The target was the Tetracyclin repressor-like C-terminal domain-containing protein from Flavobacteriia.

Target sequence: MAKKKITEINKDTVVSFYMDHVLLKGHKPHSVYEFAKINGIEESEFYKYFASFEALEEQFFSDMFHYTLELLNKTAEYENYDAAQKLSCFYFTFFEIATANRSFVVYLLKQEKMPLKNLMKLKQLRKEFLSYVKTVLETPYRIENQKITDIQNRVVHEGAWLQFMSVLKYWIEDTSTSFEKTDVFIEKSVKASFDVVYNVPIESILDFGKFIWKERFGNFNSKK

Starting binder sequence: RSDEEELRAYLRFAIRSLRRAIRIARRARDDDDDDSDELRERARQYLRFALWIARIAVFFYGDDTDDVRELVDEVRDLAREVRRLLR

Co-folded model of the target and the binder:
Amino acid sequence: MAKKKITEINKDTVVSFYMDHVLLKGHKPHSVYEFAKINGIEESEFYKYFASFEALEEQFFSDMFHYTLELLNKTAEYENYDAAQKLSCFYFTFFEIATANRSFVVYLLKQEKMPLKNLMKLKQLRKEFLSYVKTVLETPYRIENQKITDIQNRVVHEGAWLQFMSVLKYWIEDTSTSFEKTDVFIEKSVKASFDVVYNVPIESILDFGKFIWKERFGNFNSKK
Amino acid sequence: RSDEEELRAYLRFAIRSLRRAIRIARRARDDDDDDSDELRERARQYLRFALWIARIAVFFYGDDTDDVRELVDEVRDLAREVRRLLR
Repeated sequence: MAKKKITEINKDTVVSFYMDHVLLKGHKPHSVYEFAKINGIEESEFYKYFASFEALEEQFFSDMFHYTLELLNKTAEYENYDAAQKLSCFYFTFFEIATANRSFVVYLLKQEKMPLKNLMKLKQLRKEFLSYVKTVLETPYRIENQKITDIQNRVVHEGAWLQFMSVLKYWIEDTSTSFEKTDVFIEKSVKASFDVVYNVPIESILDFGKFIWKERFGNFNSKK
Repeated sequence: RSDEEELRAYLRFAIRSLRRAIRIARRARDDDDDDSDELRERARQYLRFALWIARIAVFFYGDDTDDVRELVDEVRDLAREVRRLLR
């Protein structure tokens, strides 16, 4: 049949066009205008959903996070899991989704020579992940002192983010069939982190929480 | 902040925590009261926490400079000393 099929243009089709472009060309489009011309759409159709390619990329990670929670919330047993089981199940599900789009995810994470911690495209994902962790992870010690509770939360939340980033790095480098080594890494690293963090003396948690704060804000005291 | 600077900061924190573990382990050996087992367990907890921080930092920030290698070696040596004291 020679007739052109009219494709519904929505957020998902725009993302698919971008994904195909960067994976086939090895680089992002030079402009939104070029992208639109190549894909036979109007430039305004892109701007309806994204202000820029960078916004699209950041939203893609956020959308993976949301879809992960959507799948977990459909699982009746999930609400009855303990904190370690919930976190492990989150990682297994998130990285299964990431694996379904592996070429694109790896492209996004490696297109710049920056450490993973510095990638702006992970900024919204981090914010949402920390919000999720707050609902899942409790402080190691229950103490009726808000300052001590906040310091403990700082340790638990920062530790969880570093662990997420470690699993991400491991998954990127995993060459095993179906990325089975990442699954083992998740299981072992979550267990190890819980065994350590929830069994240390409170003094170690408070010291580390204060250290994290100083490292985050100590750089403002640099000479100019 | 560079990855090397952050890694060094975490390794220095781990070293400080290991030195605390050594002090606790020494007290457990010198103390003739009934709290020796509790002090030993506390020292083990500081040891595990320090090593957990150091391992995550090395894995994530990883660098192979001479300064970092010296700090990693110091972490290793202090951890060995804690284990020796707790035997």

All structures, and every judgement of whether a swap strengthened, weakened or preserved binding, were computed rather than measured.

## Design 1

When the binder carried R1→Q + Y46→H + F60→I, its predicted affinity rose. In helix 2, H46 kept the tyrosine's packing against target P201 and S204, reached E203 and added a hydrogen bond to S204. Further along, I60 stayed on target L162 and M165 but touched S166 in place of K117. At the N-terminus, Q1 gave up the arginine's links to target K117 and E215. Elsewhere, binder Y10 gained a hydrogen bond to target E158, while binder D3 lost its salt bridge to K117. No swap could be credited alone, and all three were carried forward.

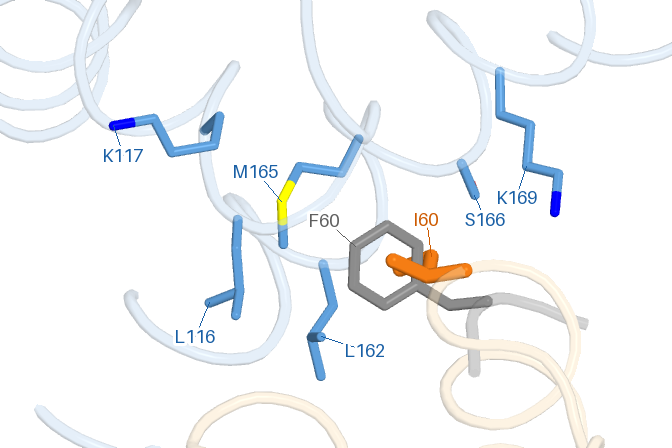
F60→I beside target K117, L162, M165 and S166, with the old side chain gray, the new one orange and target residues blue. Throughout, dashed lines are the polar contacts of just the one model drawn; the text goes by what most predictions agree on, which may be fewer bonds.

## Design 2

D3→Y + Y10→F rendered the binder less potent in the prediction. Both positions lay in helix 1. Y3 touched target P115, as the aspartate had, but no longer L116. F10 still packed against target F208 and also met F211, but without a hydroxyl it could not hydrogen-bond to E158, and it left L162. Losing that polar anchor was a plausible cost, though not separable from the other swap. Neither was kept.

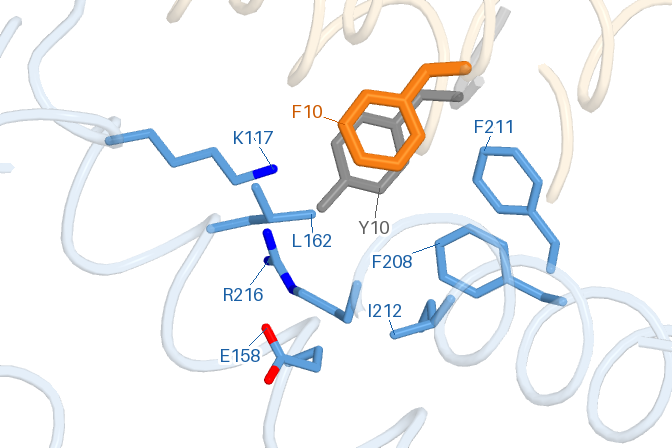
Y10→F with target E158, L162, F208 and F211.

## Design 3

Placed in the running best, R42→K was computed to favor binding. The lysine, in helix 2, preserved the arginine's salt bridge to target E203 and added packing against P201. Its slimmer, unbranched chain may have let it lie against the proline ring while still presenting a positive charge to the glutamate. The swap was carried forward.

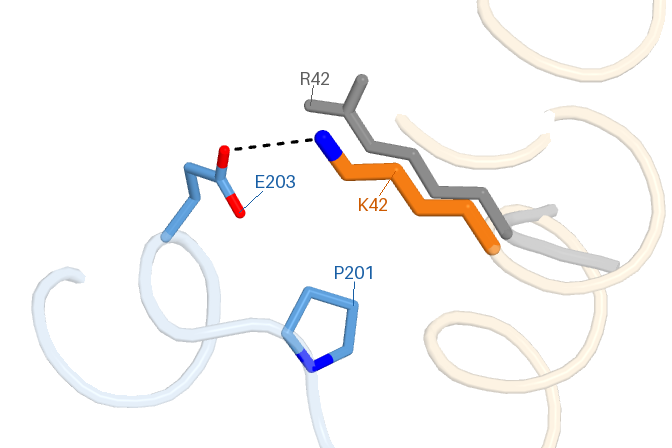
R42→K with target P201 and E203.

## Design 4

The F13→V + F59→R variant was modelled as a far weaker binder. No reliable complex emerged, so only the old contacts could be read. F13, in helix 1, had rested on target D207, F208 and F211, a surface that valine was probably too short to cover. F59, in helix 2, had lain against target S166, K169 and Y170, where arginine would bring a positive charge close to the lysine. Either could have been responsible, and both were discarded.

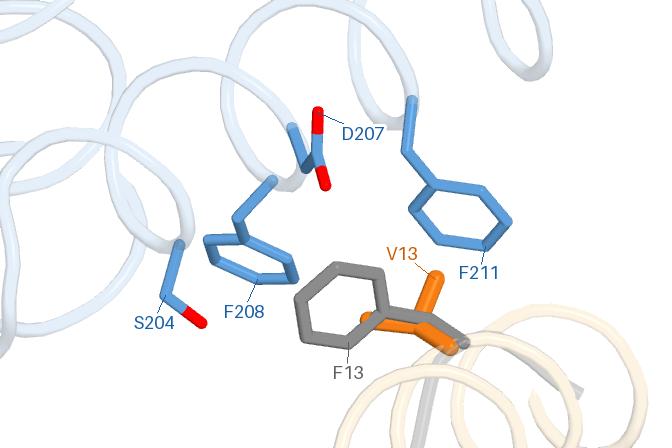
F13→V laid onto the earlier design's pose, with target D207, F208 and F211.

## Design 5

With I60→Y in the binder, predicted affinity fell steeply, and the model could not place the complex with confidence. The helix 2 isoleucine had packed against target L162, M165 and S166. Because phenylalanine had occupied this position in the starting design, a ring alone was an unlikely explanation. The added hydroxyl may have been too long or too polar for this largely hydrophobic patch. I60 was retained.

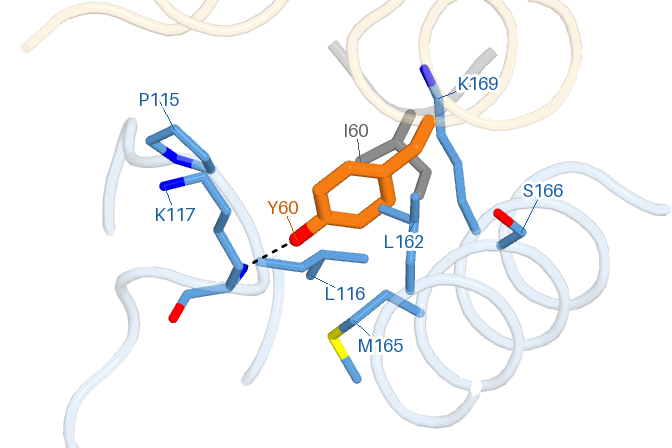
I60→Y with target L162, M165, S166 and K169.

## Design 6

I24→V left the binder neither more nor less potent in the prediction. Neither side chain made a lasting contact with the target from this helix 1 position, so removing one carbon probably mattered little. Elsewhere, binder Y10 picked up packing against target F211 and binder H46 lost its packing against S204. The running best was unchanged.

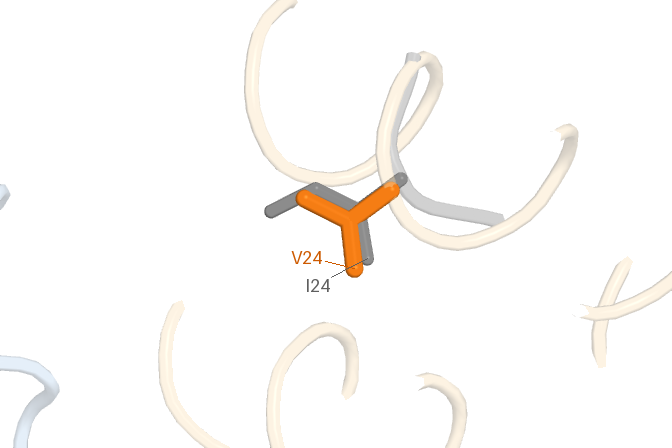
I24→V, with no target residue near enough to be drawn.

## Design 7

Introduced into the running best, F49→D was computed to be highly unfavorable to binding, and no dependable binding mode was found. From helix 2, F49 had packed among target V196, V200, S204 and F208. Aspartate would leave much of that space empty and bury a charge among mostly nonpolar groups, the likely reason that this swap alone was so damaging. It was rejected.

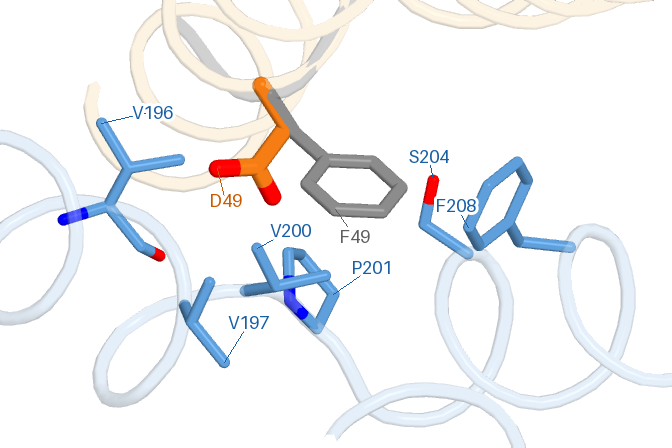
F49→D laid onto the earlier design's pose, with target V196, V200, S204 and F208.

## Design 8

The S2→K + D3→L + F49→W variant was modelled as a weaker binder. Position 2, in the N-terminal loop, stayed clear of the target, while L3 shifted from target P115 to L116. W49 kept target V196, V200 and F208 and reached V155 and V197, but left S204, and binder Q45 lost its packing against target N199. The larger ring may have displaced this part of helix 2, although the contacts did not establish a cause. None of the swaps was kept.

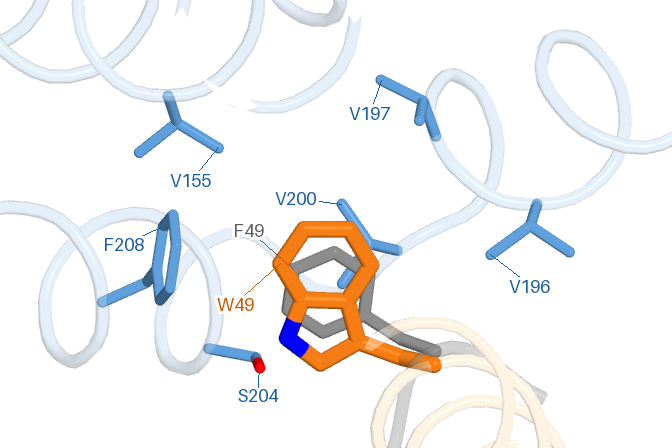
F49→W with target V155, V196, V197, V200, S204 and F208.

## Design 9

When the binder carried F13→W + R20→H + F59→H, its predicted affinity held about steady. W13 kept target F208, exchanged D207 and F211 for V155 and I212, and hydrogen-bonded to the S204 backbone. Also in helix 1, H20 replaced the salt bridge to target D207 with a hydrogen bond and packed against E203. H59 left target Y170, but kept its backbone hydrogen bond to K169 and added a hydrogen bond to the S166 backbone. Other rings thus seemed tolerable at binder positions 13 and 59, though gains and losses may have cancelled. The swaps were not adopted.

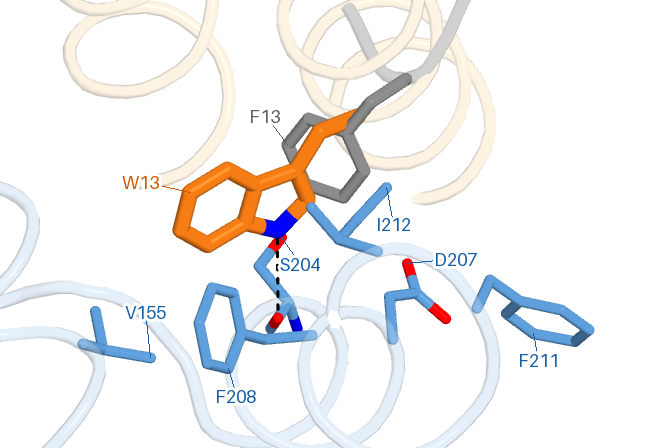
F13→W with target V155, S204, F208, F211 and I212.

## Design 10

K42→Q + R48→M + I60→A, all in helix 2, rendered the binder much less potent in the prediction, with no trustworthy model of the complex. Glutamine could not supply the charge that K42 had paired with target E203, and alanine would leave target L162 and M165 largely uncovered. R48 had only grazed target V196, making it a less obvious cause. All three swaps were dropped.

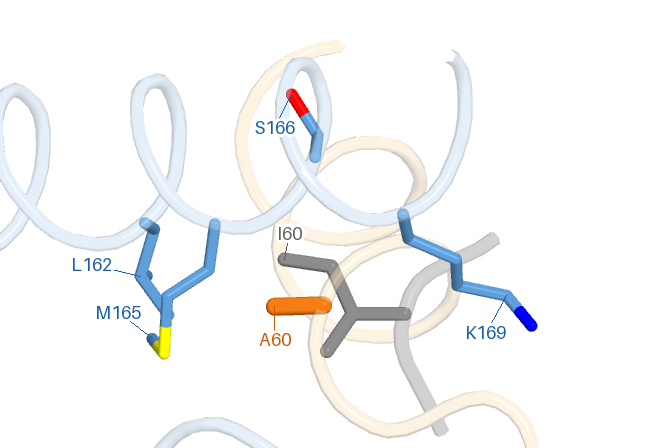
I60→A with target L162, M165, S166 and K169.

## Design 11

In the running best, E6→Q + Y10→E + F59→R was computed to be strongly unfavorable, and the binder's placement became uncertain. In helix 1, Q6 removed the charge that had paired with target R216. E10 replaced a ring that had packed against target L162 and F208, and would set an acid near E158, the tyrosine's hydrogen-bond partner. R59, which would sit by target K169, again coincided with a large predicted loss but was never tested alone. The running best stood.

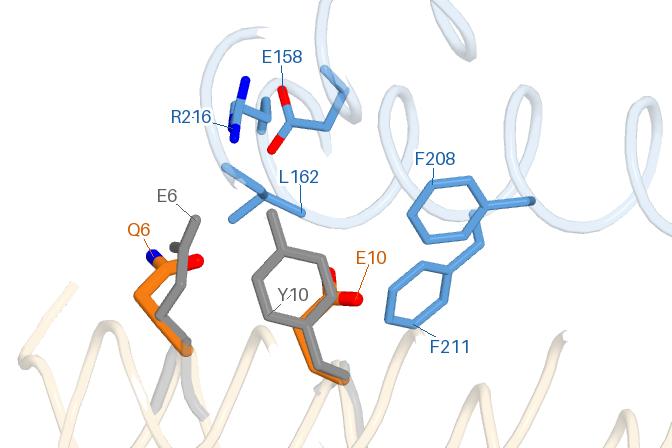
Y10→E and E6→Q laid onto the earlier design's pose, with target E158, L162, F208 and R216.

## Design 12

The S17→T + E38→R + G62→D variant was modelled as a stronger binder. T17, in helix 1, only brushed target S204, as the serine had, and position 38 in helix 2 remained out of contact. D62, in the loop after helix 2, formed a new salt bridge to target K169, despite lying near the like-charged E173. Binder D3 and E6 gained hydrogen bonds to target N118, while E6 lost its salt bridge to R216. The D62 pairing was the most direct explanation, but it was not isolated. All three swaps were carried forward.

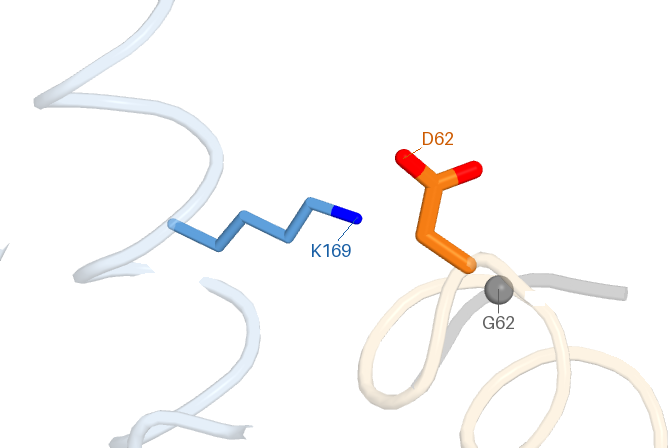
G62→D with target K169.

## Design 13

With F13→A + R48→T + I60→K in the binder, predicted affinity dropped sharply and no convincing complex was obtained. A13 removed the ring that had covered target F208 and F211. K60 would bring a charge onto target L162 and M165, not far from K169. T48 replaced an arginine that had hardly met the target. The first two swaps were the likelier causes, and none was retained.

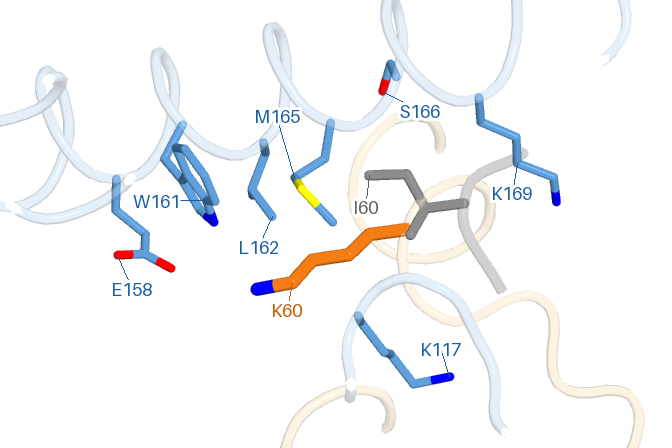
I60→K with target L162, M165, S166 and K169.

## Design 14

R16→Q + I60→M rendered the binder less potent in the prediction. In helix 1, Q16 lost the arginine's salt bridge to target D207 and scarcely touched that residue. M60 kept target M165 and S166 but not L162, suggesting that a flexible, unbranched chain fitted less well than isoleucine. Binder D62 also lost its salt bridge to target K169, although binder E6 gained one to K117. Either swap could have contributed, and both were set aside.

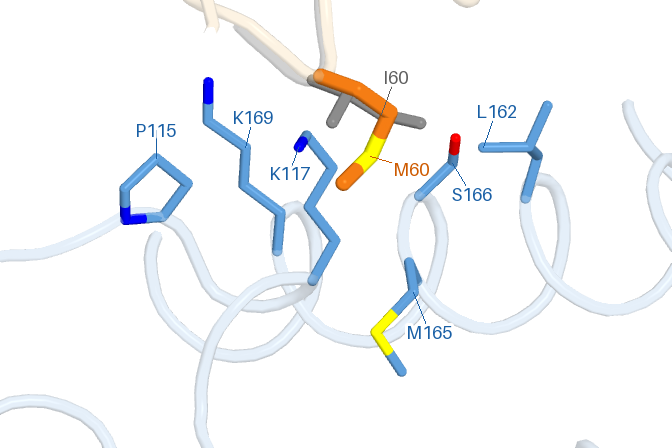
I60→M with target L162, M165, S166 and K169.

## Design 15

Placed in the running best, E5→P + R20→Y + F49→L was computed to be very unfavorable to binding. Y20 lost the arginine's salt bridge to target D207 and its hydrogen bond to S204. L49 still met target V196 and V200 but no longer reached S204 or F208. Position 5 stayed off the target, yet proline may have disturbed the start of helix 1, since binder D3 and E6 both lost their hydrogen bonds to target N118. The swaps were rejected together.

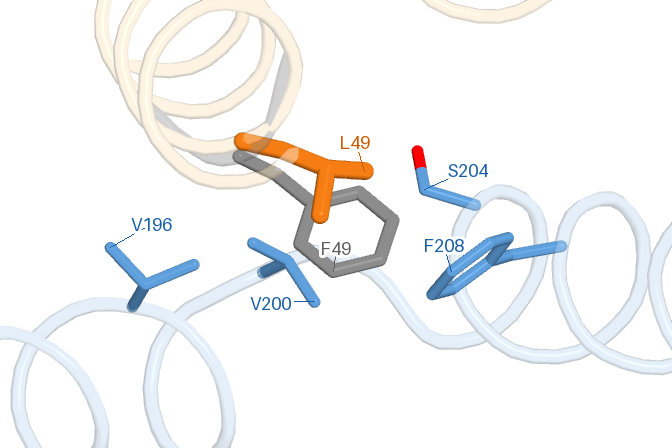
F49→L with target V196, V200, S204 and F208.

## Design 16

The Q45→G + A57→V variant was modelled as a stronger binder. Both swaps lay in helix 2. Q45 had packed against target N199 and P201, whereas G45 only skimmed that stretch, and V57 came into light contact with target L162, which the alanine had not. Elsewhere, binder R20 gained packing against target E203, and binder Y61 against K117. Removing the glutamine side chain may have let the helix settle differently, but these modest changes did not clearly explain the gain. Both swaps were kept.

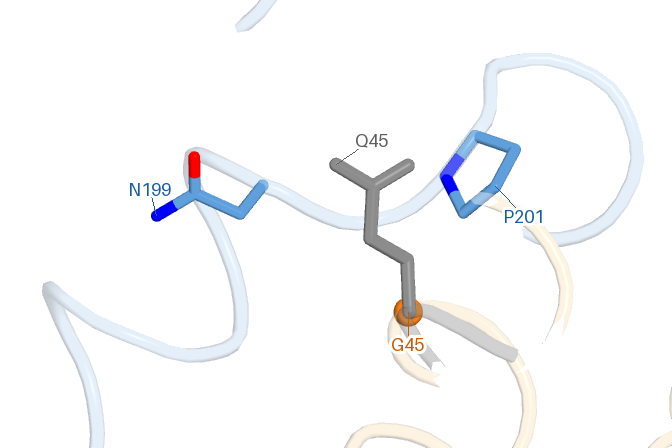
Q45→G with target N199 and P201.

## Overall best and the target's preferences

Design 16 was the overall best, with a confidently modelled interface and far better predicted binding than the start. It carried R1→Q + S17→T + E38→R + R42→K + Q45→G + Y46→H + A57→V + F60→I + G62→D.

Final binder sequence: QSDEEELRAYLRFAIRTLRRAIRIARRARDDDDDDSDRLREKARGHLRFALWIARIVVFIYDDDTDDVRELVDEVRDLAREVRRLLR

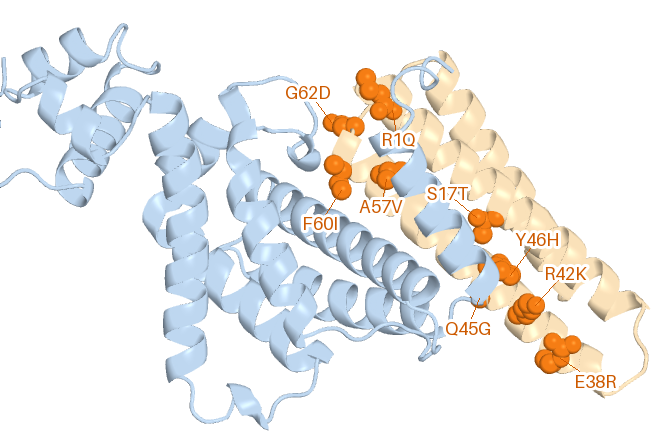
The whole final complex, with the target pale blue, the binder pale orange and side chains that differ from the start shown as orange spheres.

The predictions favored a hydrophobic center supplied by both binder helices. Helix 1 placed Y10 and F13 against target F208 and F211, with the tyrosine hydroxyl reaching E158. Helix 2 set F49 among target V196, V200 and F208, W52 against V196 and V197, and I53 against F208. Further along, the favored arrangement was a ring at binder position 59 against target S166 and K169, and isoleucine at position 60 against L162 and M165.

Around this center, the predictions favored complementary polar groups: binder R16 and R20 toward target D207, K42 toward E203, H46 hydrogen-bonded to S204, and D62 toward K169. The clearest swaps to avoid, each tested alone, were aspartate at binder position 49 and tyrosine at position 60. With less certainty, because they came in combinations, the predictions also disfavored losing the hydroxyl at position 10, small side chains at 13, leucine or tryptophan at 49, arginine at 59, alanine, lysine or methionine at 60, and removing the positive charges that faced the target's acidic residues.